# Recognizing a response regulator: a nanobody at a mixed greasy and charged surface

The target is a response regulator from an unclassified *Brevundimonas*, and the sequence shown may be one domain of a longer protein. Response regulators are the receiving partners in bacterial two-component signaling, where they are typically switched by phosphorylation of an aspartate.

Target sequence: MASIVIVDDDPTVRLIATEMLRDCDHAIVEACDGDEALKLVRSMHIDLVVLDMLMPNKDGLETIIEIRNLRPSIRILAISSGGRTGADLLLRTAMAFGADATLAKPLRVDTFAGSVDRLLSIPARRMGAASTG

The binder is a nanobody, a single antibody domain that reads its target mainly through three loops, CDR1, CDR2 and CDR3. Residues are numbered sequentially along each chain as shown, not by an antibody scheme.

Starting nanobody: EVQLVESGGGQVETGGSLRLSCQASGSVSSIEVVAWFRQRPGKEREFVATILFEIGLITYGSSVKGRFTISRDNAKSTVYLQMNSLKPEDTAVYYCYALLTRGESWGQGTQVTVSS

A model of the two together, with the target as the first chain:
Amino acid sequence: MASIVIVDDDPTVRLIATEMLRDCDHAIVEACDGDEALKLVRSMHIDLVVLDMLMPNKDGLETIIEIRNLRPSIRILAISSGGRTGADLLLRTAMAFGADATLAKPLRVDTFAGSVDRLLSIPARRMGAASTG
Amino acid sequence: EVQLVESGGGQVETGGSLRLSCQASGSVSSIEVVAWFRQRPGKEREFVATILFEIGLITYGSSVKGRFTISRDNAKSTVYLQMNSLKPEDTAVYYCYALLTRGESWGQGTQVTVSS
């Protein structure tokens, strides 16, 4: 059982992502932007953040950076619809700045649930992050 | 191959300003993102600011937001970091970083020292 925050300004995406994980016995909490996500990270134990890269108020890159400063062990799955030619760049930048994995939207149940399971089944990011230093 | 050279570091009093430059050379058309990181004494490297060239997205670390400004001069293949209202906790080695079409590049760093 893990604590997962789904962060996306689109409530349909949050609903779909939550339903894709229903059978996995995780505690799911929703946030509509990076500011809400950070309040949750400060106030409770979070194992994984599923994070939309393009959001109003506080975007995904800013949120990754602040999560890594505040709770560096939290696993981050960055997602983006790629609605512009820079979609690949945004996800590659997310990885460079501390995301553990990326997925393009629309989410698919097997791929999304598999990525969540994989991220939760590996040790906290000591080995992967250390290789950049 | 891309090389990055930082300049503009130095010593300044609390409340002062400095402007850092990151000049790129080599295959500069492959640069897609430039960022500034810093390493304070005894601390791990931390993010300062970034600019994503194609989409124009700019993001700042929370500790520098409102005080630092990142900008780009395409003609000179240079990215700047304007640092205002400097504090002693801004004392660090500042590194320029570039994410390329393939791979990445780091500068060698420039020292910024903010005295009380």

All structures and outcomes described here are computed; none has been measured at the bench.

The site combines helix and loop surfaces. Target residues Leu61, Ile65, Leu89, Leu90 and Phe97 offer greasy patches, while Asp59, Glu62 and Arg92 bring charge. In the starting model, binder Glu32 forms a salt bridge with target Arg92 and rests against Leu89, which Val33 also covers. From CDR2, Thr50 meets Phe97, Leu52 covers Leu61, Leu89 and Thr93, Ile55 sits on Leu90, and Thr59 lies against Glu62. Framework residues Phe37 and Phe47 contact Phe97, with Phe47 also reaching Ile65. Framework Lys65 pairs with Glu62 but lies near the like-charged Lys58. In CDR3, the backbone of Leu100 hydrogen-bonds to Arg92.

Each mutant below is compared with the parent sequence, meaning the best design up to that point.

## Val28Thr + Glu104Asn

Val28Thr + Glu104Asn, compared with the parent sequence, is predicted to preserve affinity for the target. Position 28 is in CDR1 and position 104 in CDR3, and neither has a steady target contact before or after the changes. Exchanging a greasy side chain for a polar one, and a charged one for a neutral one, probably matters little where the target is not touched. The starting design remains the parent.

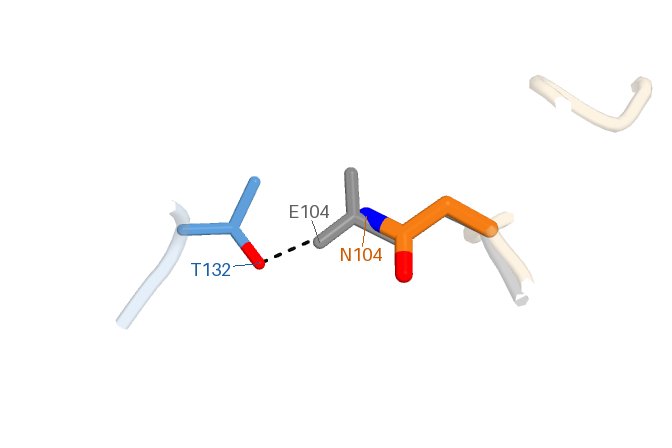
Glu104Asn in CDR3, with the old side chain in gray, the new one in orange and target residue Thr132 in blue. These views use one predicted model apiece and draw its polar contacts as dashes; the discussion ignores those that don't recur across predictions.

## Ile55Tyr + Leu100Ile

Ile55Tyr + Leu100Ile in the binder is expected to lower affinity for the target. In the parent, CDR2 residue Ile55 packs against target Leu90, and the backbone of CDR3 residue Leu100 hydrogen-bonds to Arg92. The mutant's pose is too uncertain to say what replaces these contacts. Tyrosine is larger and more polar than isoleucine, which may suit the greasy Leu90 contact less well, but the two changes are not separated. The parent sequence is kept.

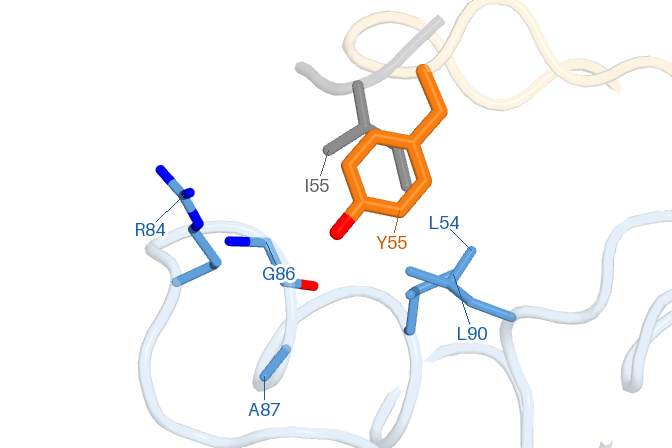
Ile55Tyr in CDR2, shown with target residues Leu54, Arg84, Gly86, Ala87 and Leu90.

## Thr59Ile + Leu99Gly

Looking at Thr59Ile + Leu99Gly, the predicted binding verdict is strongly unfavorable. Thr59, in CDR2, lies against target Glu62; Leu99, in CDR3, makes only light contact with Leu89, Arg92 and Thr93. The new contacts cannot be read reliably. Isoleucine gives up threonine's polar group beside an acidic residue, a plausible part of the loss, though removing the Leu99 side chain may contribute as much. The parent does not change.

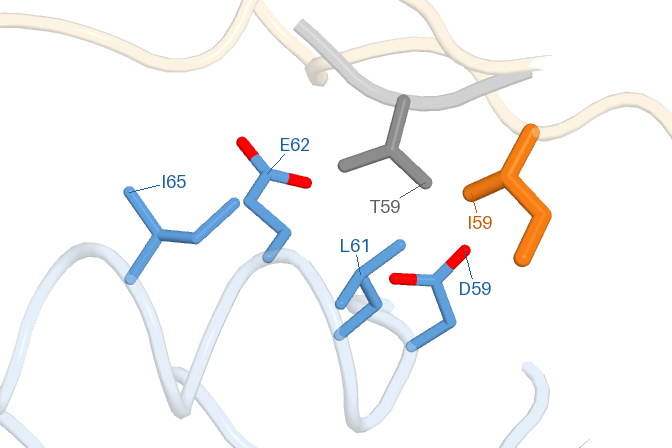
Thr59Ile in CDR2, shown with target residues Asp59, Leu61, Glu62 and Ile65.

## Leu99Ala + Thr101Ile

What is modeled in this case is Leu99Ala + Thr101Ile, and it appears to impair binding to the target severely. Both positions are in CDR3. Leu99 lightly meets target Leu89, Arg92 and Thr93, and Thr101 grazes Arg92. No trustworthy arrangement emerges for the mutant. Alanine offers less greasy surface than leucine, which may weaken this edge of the interface, but the share due to Thr101Ile is unknown. The design is not carried forward.

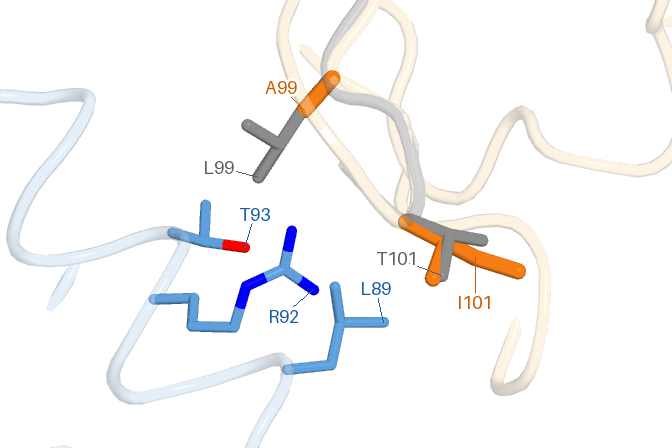
Leu99Ala and Thr101Ile laid onto the parent's pose, with target residues Leu89, Arg92 and Thr93.

## Ile55Leu + Tyr97Ile

Should Ile55Leu + Tyr97Ile be adopted, the target is predicted to be held more weakly. In CDR2, Leu55 keeps the packing on target Leu90 that Ile55 provides. In CDR3, Tyr97 lightly contacts Ala96 and Phe97, whereas Ile97 has no steady contact. Losing an aromatic side chain near Phe97 may explain part of the decline, although a subtler effect of leucine at position 55 cannot be excluded. The next mutant again starts from the same parent.

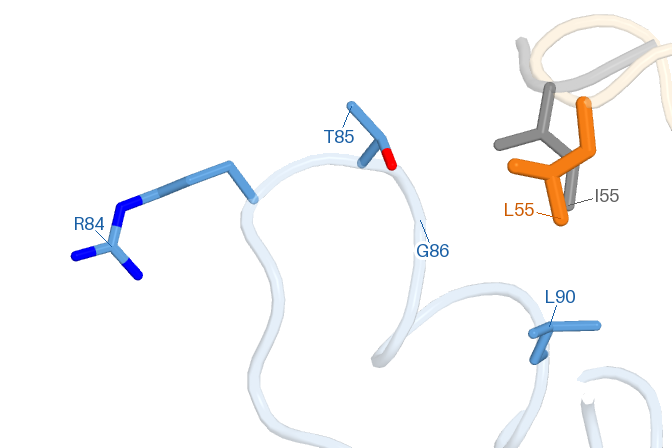
Ile55Leu in CDR2, shown with target residues Arg84, Thr85, Gly86 and Leu90.

## Thr50Asn + Leu99Phe

Variant Thr50Asn + Leu99Phe behaves, by prediction, as a badly compromised binder. CDR2 residue Thr50 packs against target Phe97 in the parent, while Leu99 lightly contacts Leu89, Arg92 and Thr93. How the mutant sits is unresolved. Asparagine places a larger, more polar group beside Phe97, which may be a poor match, but the bulk of Phe99 is an equally open suspect. The parent sequence stands.

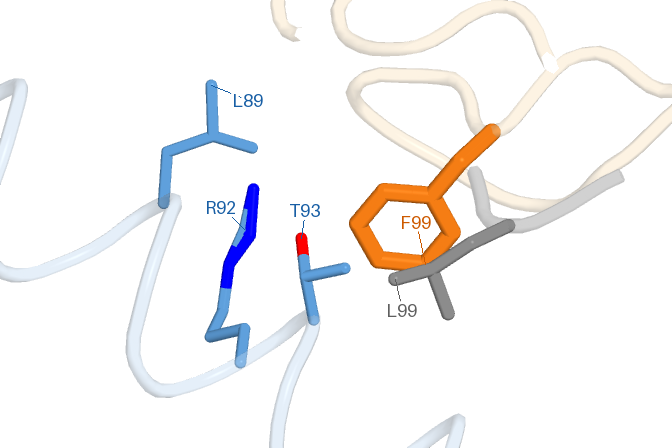
Leu99Phe in CDR3, shown with target residues Leu89, Arg92 and Thr93.

## Glu32Leu + Val33Asn

Glu32Leu + Val33Asn, compared with the parent sequence, is predicted to reduce affinity for the target by a large margin. These CDR1 neighbors both pack on target Leu89, and Glu32 also forms the salt bridge with Arg92. The mutant's contacts are not dependable enough to describe. Leucine carries no charge to pair with Arg92, so losing that salt bridge is a likely contributor, alongside the introduction of polar Asn33 near Leu89. Both changes are dropped.

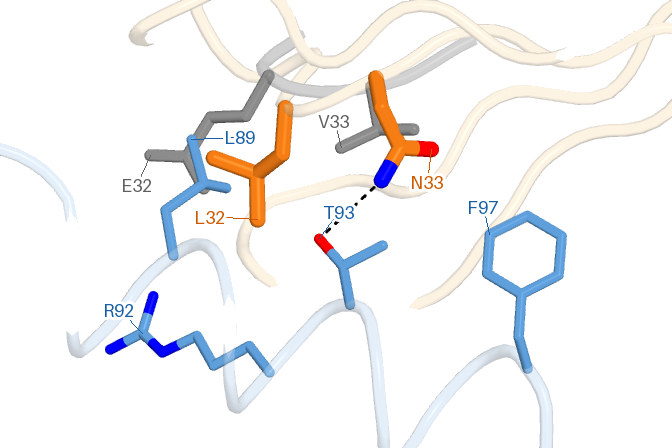
Glu32Leu and Val33Asn in CDR1, shown with target residues Leu89, Arg92, Thr93 and Phe97.

## Val33Ile + Leu52Ile

Val33Ile + Leu52Ile in the binder is expected to lower affinity for the target. Val33, in CDR1, covers target Leu89; Leu52, in CDR2, covers Leu61, Leu89 and Thr93. The replacements have no reliably modeled contacts. Both stay greasy, so the result hints that side-chain size and shape matter here as well as polarity, without showing which position is responsible. The parent is unchanged.

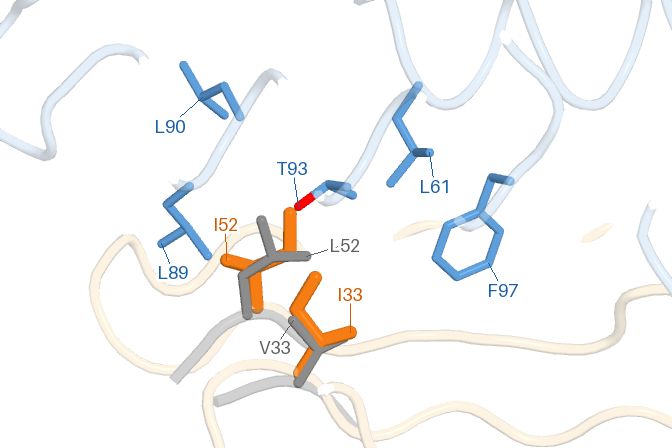
Val33Ile and Leu52Ile, shown with target residues Leu61, Leu89, Leu90, Thr93 and Phe97.

## Thr59Asp + Leu99Lys

Looking at Thr59Asp + Leu99Lys, the predicted binding verdict is strongly unfavorable. In the parent, Thr59 packs against target Glu62, and Leu99 lies lightly by Leu89, Arg92 and Thr93. The new side chains cannot be placed with confidence. Each change brings a charge near a like charge on the target, aspartate near Glu62 and lysine near Arg92, so repulsion is a reasonable inference. The pair is set aside.

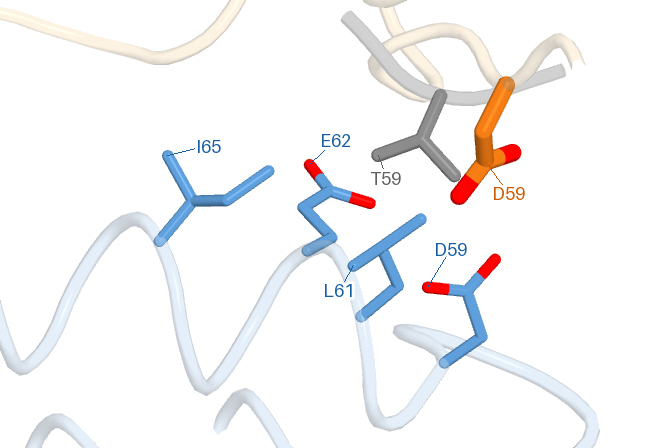
Thr59Asp in CDR2, shown with target residues Asp59, Leu61, Glu62 and Ile65.

## Ala35Gly + Thr50Asp

What is modeled in this case is Ala35Gly + Thr50Asp, and it appears to impair binding to the target severely. Ala35, in CDR1, lightly touches target Phe97, and Thr50, in CDR2, packs against the same residue. The mutant lacks a believable pose. A negative charge is poorly suited to Phe97's greasy surface, a likely reason for some of the loss, though Ala35Gly also trims a contact there. The parent sequence holds its place.

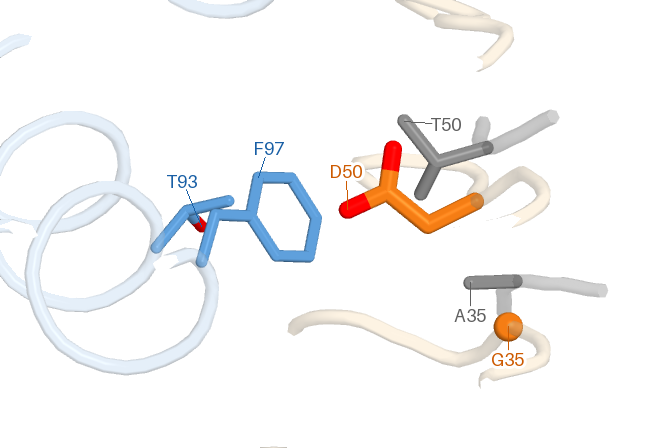
Ala35Gly and Thr50Asp, shown with target residues Thr93 and Phe97.

## Glu32Gln + Leu99Tyr

Should Glu32Gln + Leu99Tyr be adopted, the target is predicted to be held much more weakly. Glu32 packs on target Leu89 and pairs with Arg92; Leu99 has only slight contact with Leu89, Arg92 and Thr93. What the new residues touch remains unclear. Glutamine is close to glutamate in size but neutral, so it cannot keep the salt bridge. That plausibly hurts, while the effect of Tyr99 remains unseparated. The starting design is still the parent.

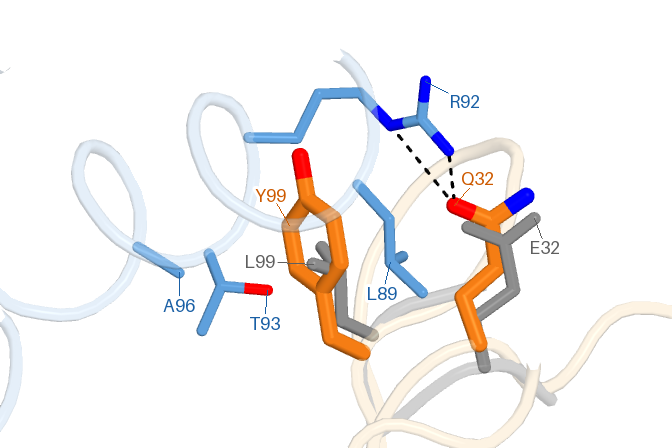
Glu32Gln and Leu99Tyr, shown with target residues Leu89, Arg92, Thr93 and Ala96.

## Thr50Ser + Thr101Ser

Variant Thr50Ser + Thr101Ser behaves, by prediction, as an improved binder. In CDR2, Thr50 packs on target Phe97, whereas Ser50 only brushes Leu61. In CDR3, residue 101 keeps its slight contact with Arg92 after the change. These contacts do not explain the gain, and the two changes are not tested apart. The mutant becomes the new parent sequence, carrying Ser50 and Ser101.

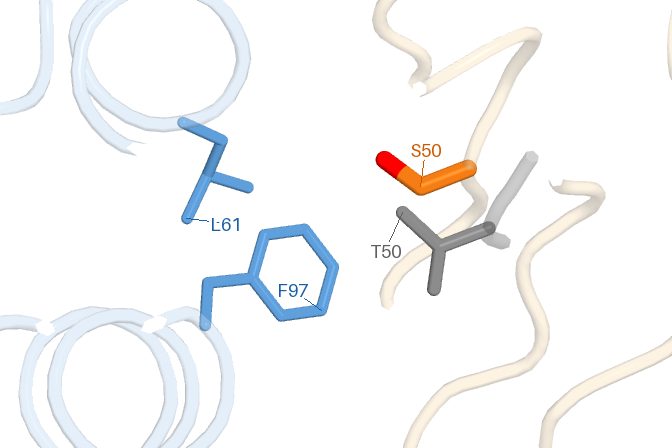
Thr50Ser in CDR2, shown with target residues Leu61 and Phe97.

## Leu57Tyr + Thr59Ser

Leu57Tyr + Thr59Ser, compared with the parent sequence, is predicted to enhance affinity for the target. Both positions are in CDR2. Leu57 lightly meets target Leu54 and Leu90; Tyr57 packs on Leu54, Asp59, Leu61 and Leu90 and adds a hydrogen bond to Asp59. Binder Thr59 both packs on and hydrogen-bonds to target Asp59 in this parent, and Ser59 keeps the hydrogen bond. Tyrosine's ability to combine aromatic packing with a polar contact probably helps, though the pair shares the credit. Both changes are carried forward.

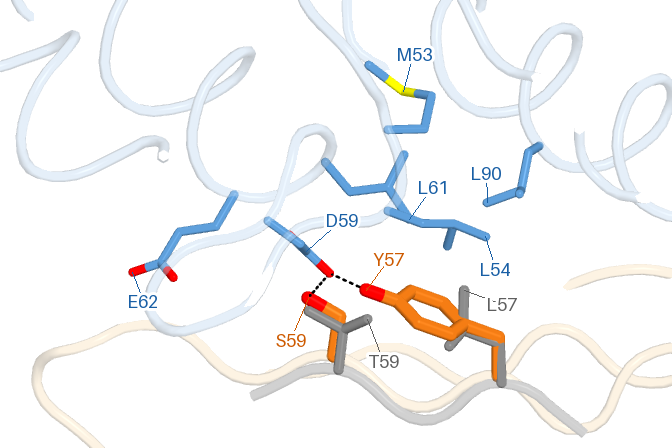
Leu57Tyr and Thr59Ser in CDR2, shown with target residues Met53, Leu54, Asp59, Leu61, Glu62 and Leu90.

## Val28Thr + Ser50Thr

Val28Thr + Ser50Thr in the binder is expected to raise affinity for the target. CDR1 position 28 again has no steady target contact. In CDR2, Ser50 brushes target Leu61, and Thr50 adds a light contact with Phe97. Threonine's extra greasy surface may favor that contact, but Val28Thr is not ruled out as a contributor. This mutant becomes the parent, with threonine restored at position 50 and Ser101, Tyr57 and Ser59 retained.

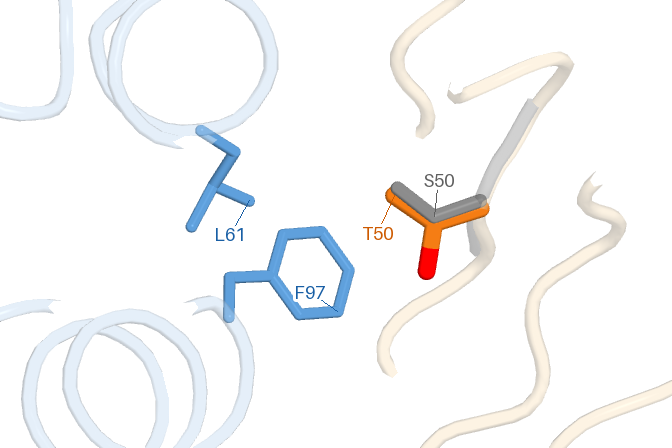
Ser50Thr in CDR2, shown with target residues Leu61 and Phe97.

## Leu99Trp + Ser101Arg

Looking at Leu99Trp + Ser101Arg, the predicted binding verdict is strongly unfavorable. In the current parent, CDR3 residue Leu99 packs against target Ala96, and Ser101 lightly touches Arg92. The replacement contacts are left undefined by the model. Arg101 would bring positive charge toward the positively charged Arg92, a plausible source of repulsion, but the much larger Trp99 may also disturb the fit. Neither change is retained.

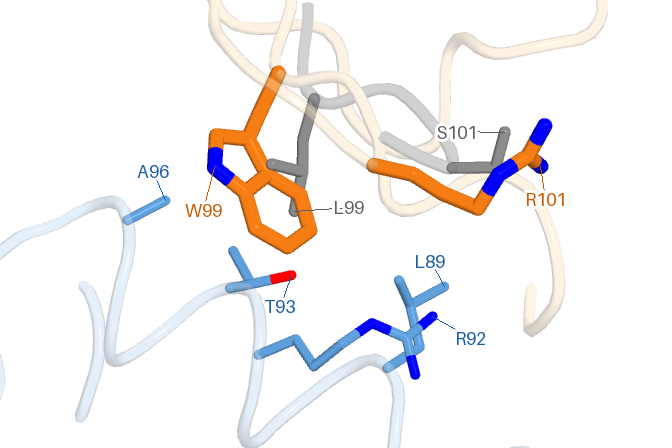
Leu99Trp and Ser101Arg in CDR3, shown with target residues Leu89, Arg92, Thr93 and Ala96.

## Phe53Trp + Ile55Pro

What is modeled in this case is Phe53Trp + Ile55Pro, and it appears to impair binding to the target. Both residues are in CDR2. Position 53 makes the same slight contact with target Leu89 before and after. Ile55 packs on Gly86 and Leu90, while Pro55 packs on Thr85 instead. Losing the greasy contact with Leu90 is a likely part of the decline. The parent sequence continues unchanged.

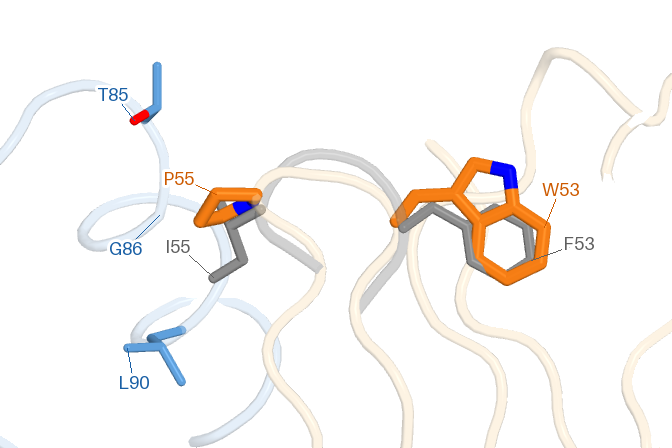
Phe53Trp and Ile55Pro in CDR2, shown with target residues Thr85, Gly86 and Leu90.

## Gly56Asn + Ser59Thr

Should Gly56Asn + Ser59Thr be adopted, the target is predicted to be held much more weakly. CDR2 position 56 has no steady target contact in either version. Thr59 keeps Ser59's hydrogen bond to target Asp59 and adds packing on it, so the local contacts do not account for the drop. Elsewhere, framework Glu44 loses its packing on target Asn69, and Arg45 loses a backbone hydrogen bond to the same residue. Why these go is unclear. The parent keeps Gly56 and Ser59.

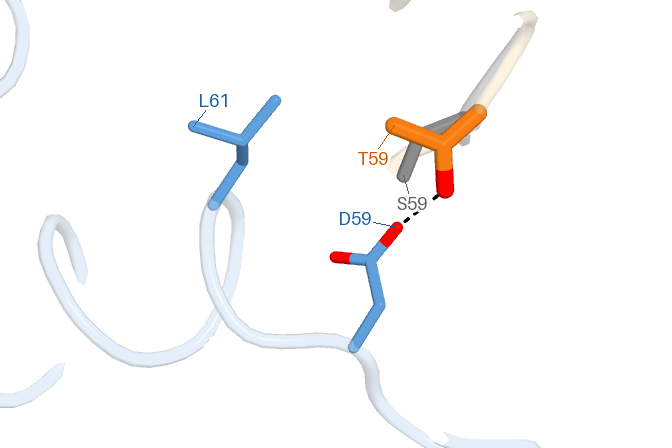
Ser59Thr in CDR2, shown with target residues Asp59 and Leu61.

## Leu99Tyr + Ser101Tyr

Variant Leu99Tyr + Ser101Tyr behaves, by prediction, as a badly compromised binder. In CDR3, Tyr99 keeps the packing on target Ala96 and adds Arg92, which Tyr101 also packs against. Val33 gains Thr93 and Tyr57 gains Leu61, but Ile55 loses Leu90. On balance the mutant gains contacts, so their number does not explain the result; the lost greasy contact at Leu90 is only a possible clue. The parent sequence is retained.

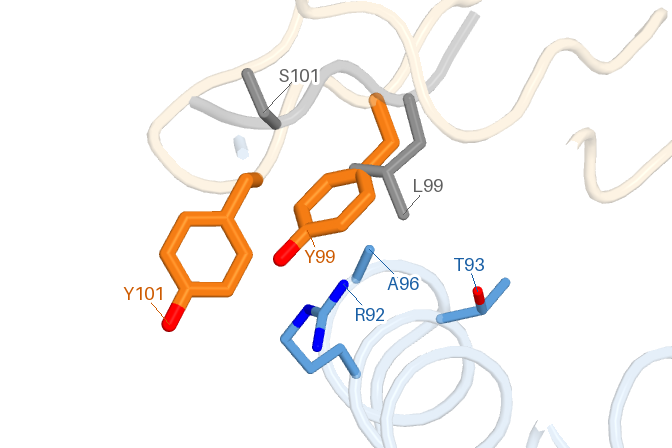
Leu99Tyr and Ser101Tyr in CDR3, shown with target residues Arg92, Thr93 and Ala96.

## The final nanobody

The overall best is the mutant that introduces Thr28 and restores Thr50. Relative to the starting nanobody, it carries Val28Thr, Leu57Tyr, Thr59Ser and Thr101Ser, and its predicted improvement over that start is large.

Final nanobody: EVQLVESGGGQVETGGSLRLSCQASGSTSSIEVVAWFRQRPGKEREFVATILFEIGYISYGSSVKGRFTISRDNAKSTVYLQMNSLKPEDTAVYYCYALLSRGESWGQGTQVTVSS

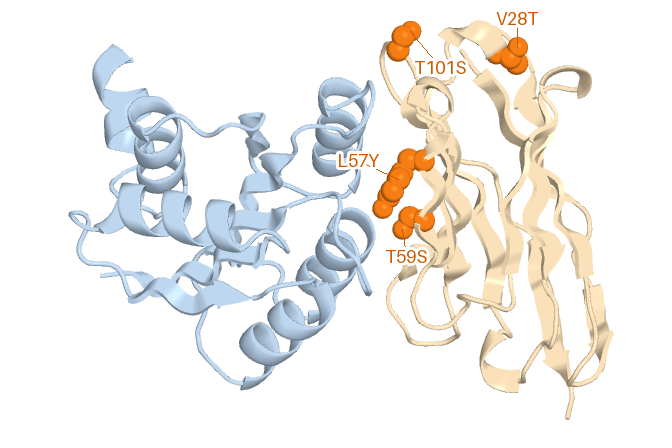
The whole final complex, with the target in pale blue, the binder in pale orange and the side chains that differ from the start as orange spheres.

## What this target wants from a binder

In CDR1, the predictions favor an acidic residue at position 32, facing target Arg92. Both neutral replacements accompany large losses, though always with a second change. Position 33 favors valine over the asparagine and isoleucine tried beside Leu89, again in paired mutants.

In CDR2, a greasy side chain at position 55 suits target Leu90, and isoleucine is the safest choice: tyrosine, leucine and proline all appear in weaker mutants. Leucine is likewise the favored residue at 52. Tyrosine at 57 is attractive because it joins packing on Leu54 and Leu90 to a hydrogen bond with Asp59. Serine at 59 keeps a small polar contact with Asp59, while isoleucine and aspartate there accompany large losses. At position 50, small threonine or serine is preferable to asparagine or aspartate, with threonine in the final design.

In CDR3, leucine at 99 deserves caution. Glycine, alanine, phenylalanine, lysine, tyrosine and tryptophan all appear in much weaker mutants, yet never alone. Serine at 101 belongs to the best design; isoleucine, arginine and tyrosine do not fare well in their pairs. The backbone of Leu100 also supplies a hydrogen bond to Arg92.

The framework contributes too: Phe37 and Phe47 cover Ile65 and Phe97, Glu44 and Arg45 meet Asn69, Ser62 hydrogen-bonds to Lys58 and Glu62, and Lys65 hydrogen-bonds to the backbone of Asn57. None of these positions is varied here, so their importance is inferred from the model alone.

Overall, the predictions favor compact greasy side chains over Leu89 and Leu90, negative charge toward Arg92, and small polar or tyrosine side chains near Asp59. They advise against like charges near Arg92 or Glu62, and against assuming that more contacts mean a better binder.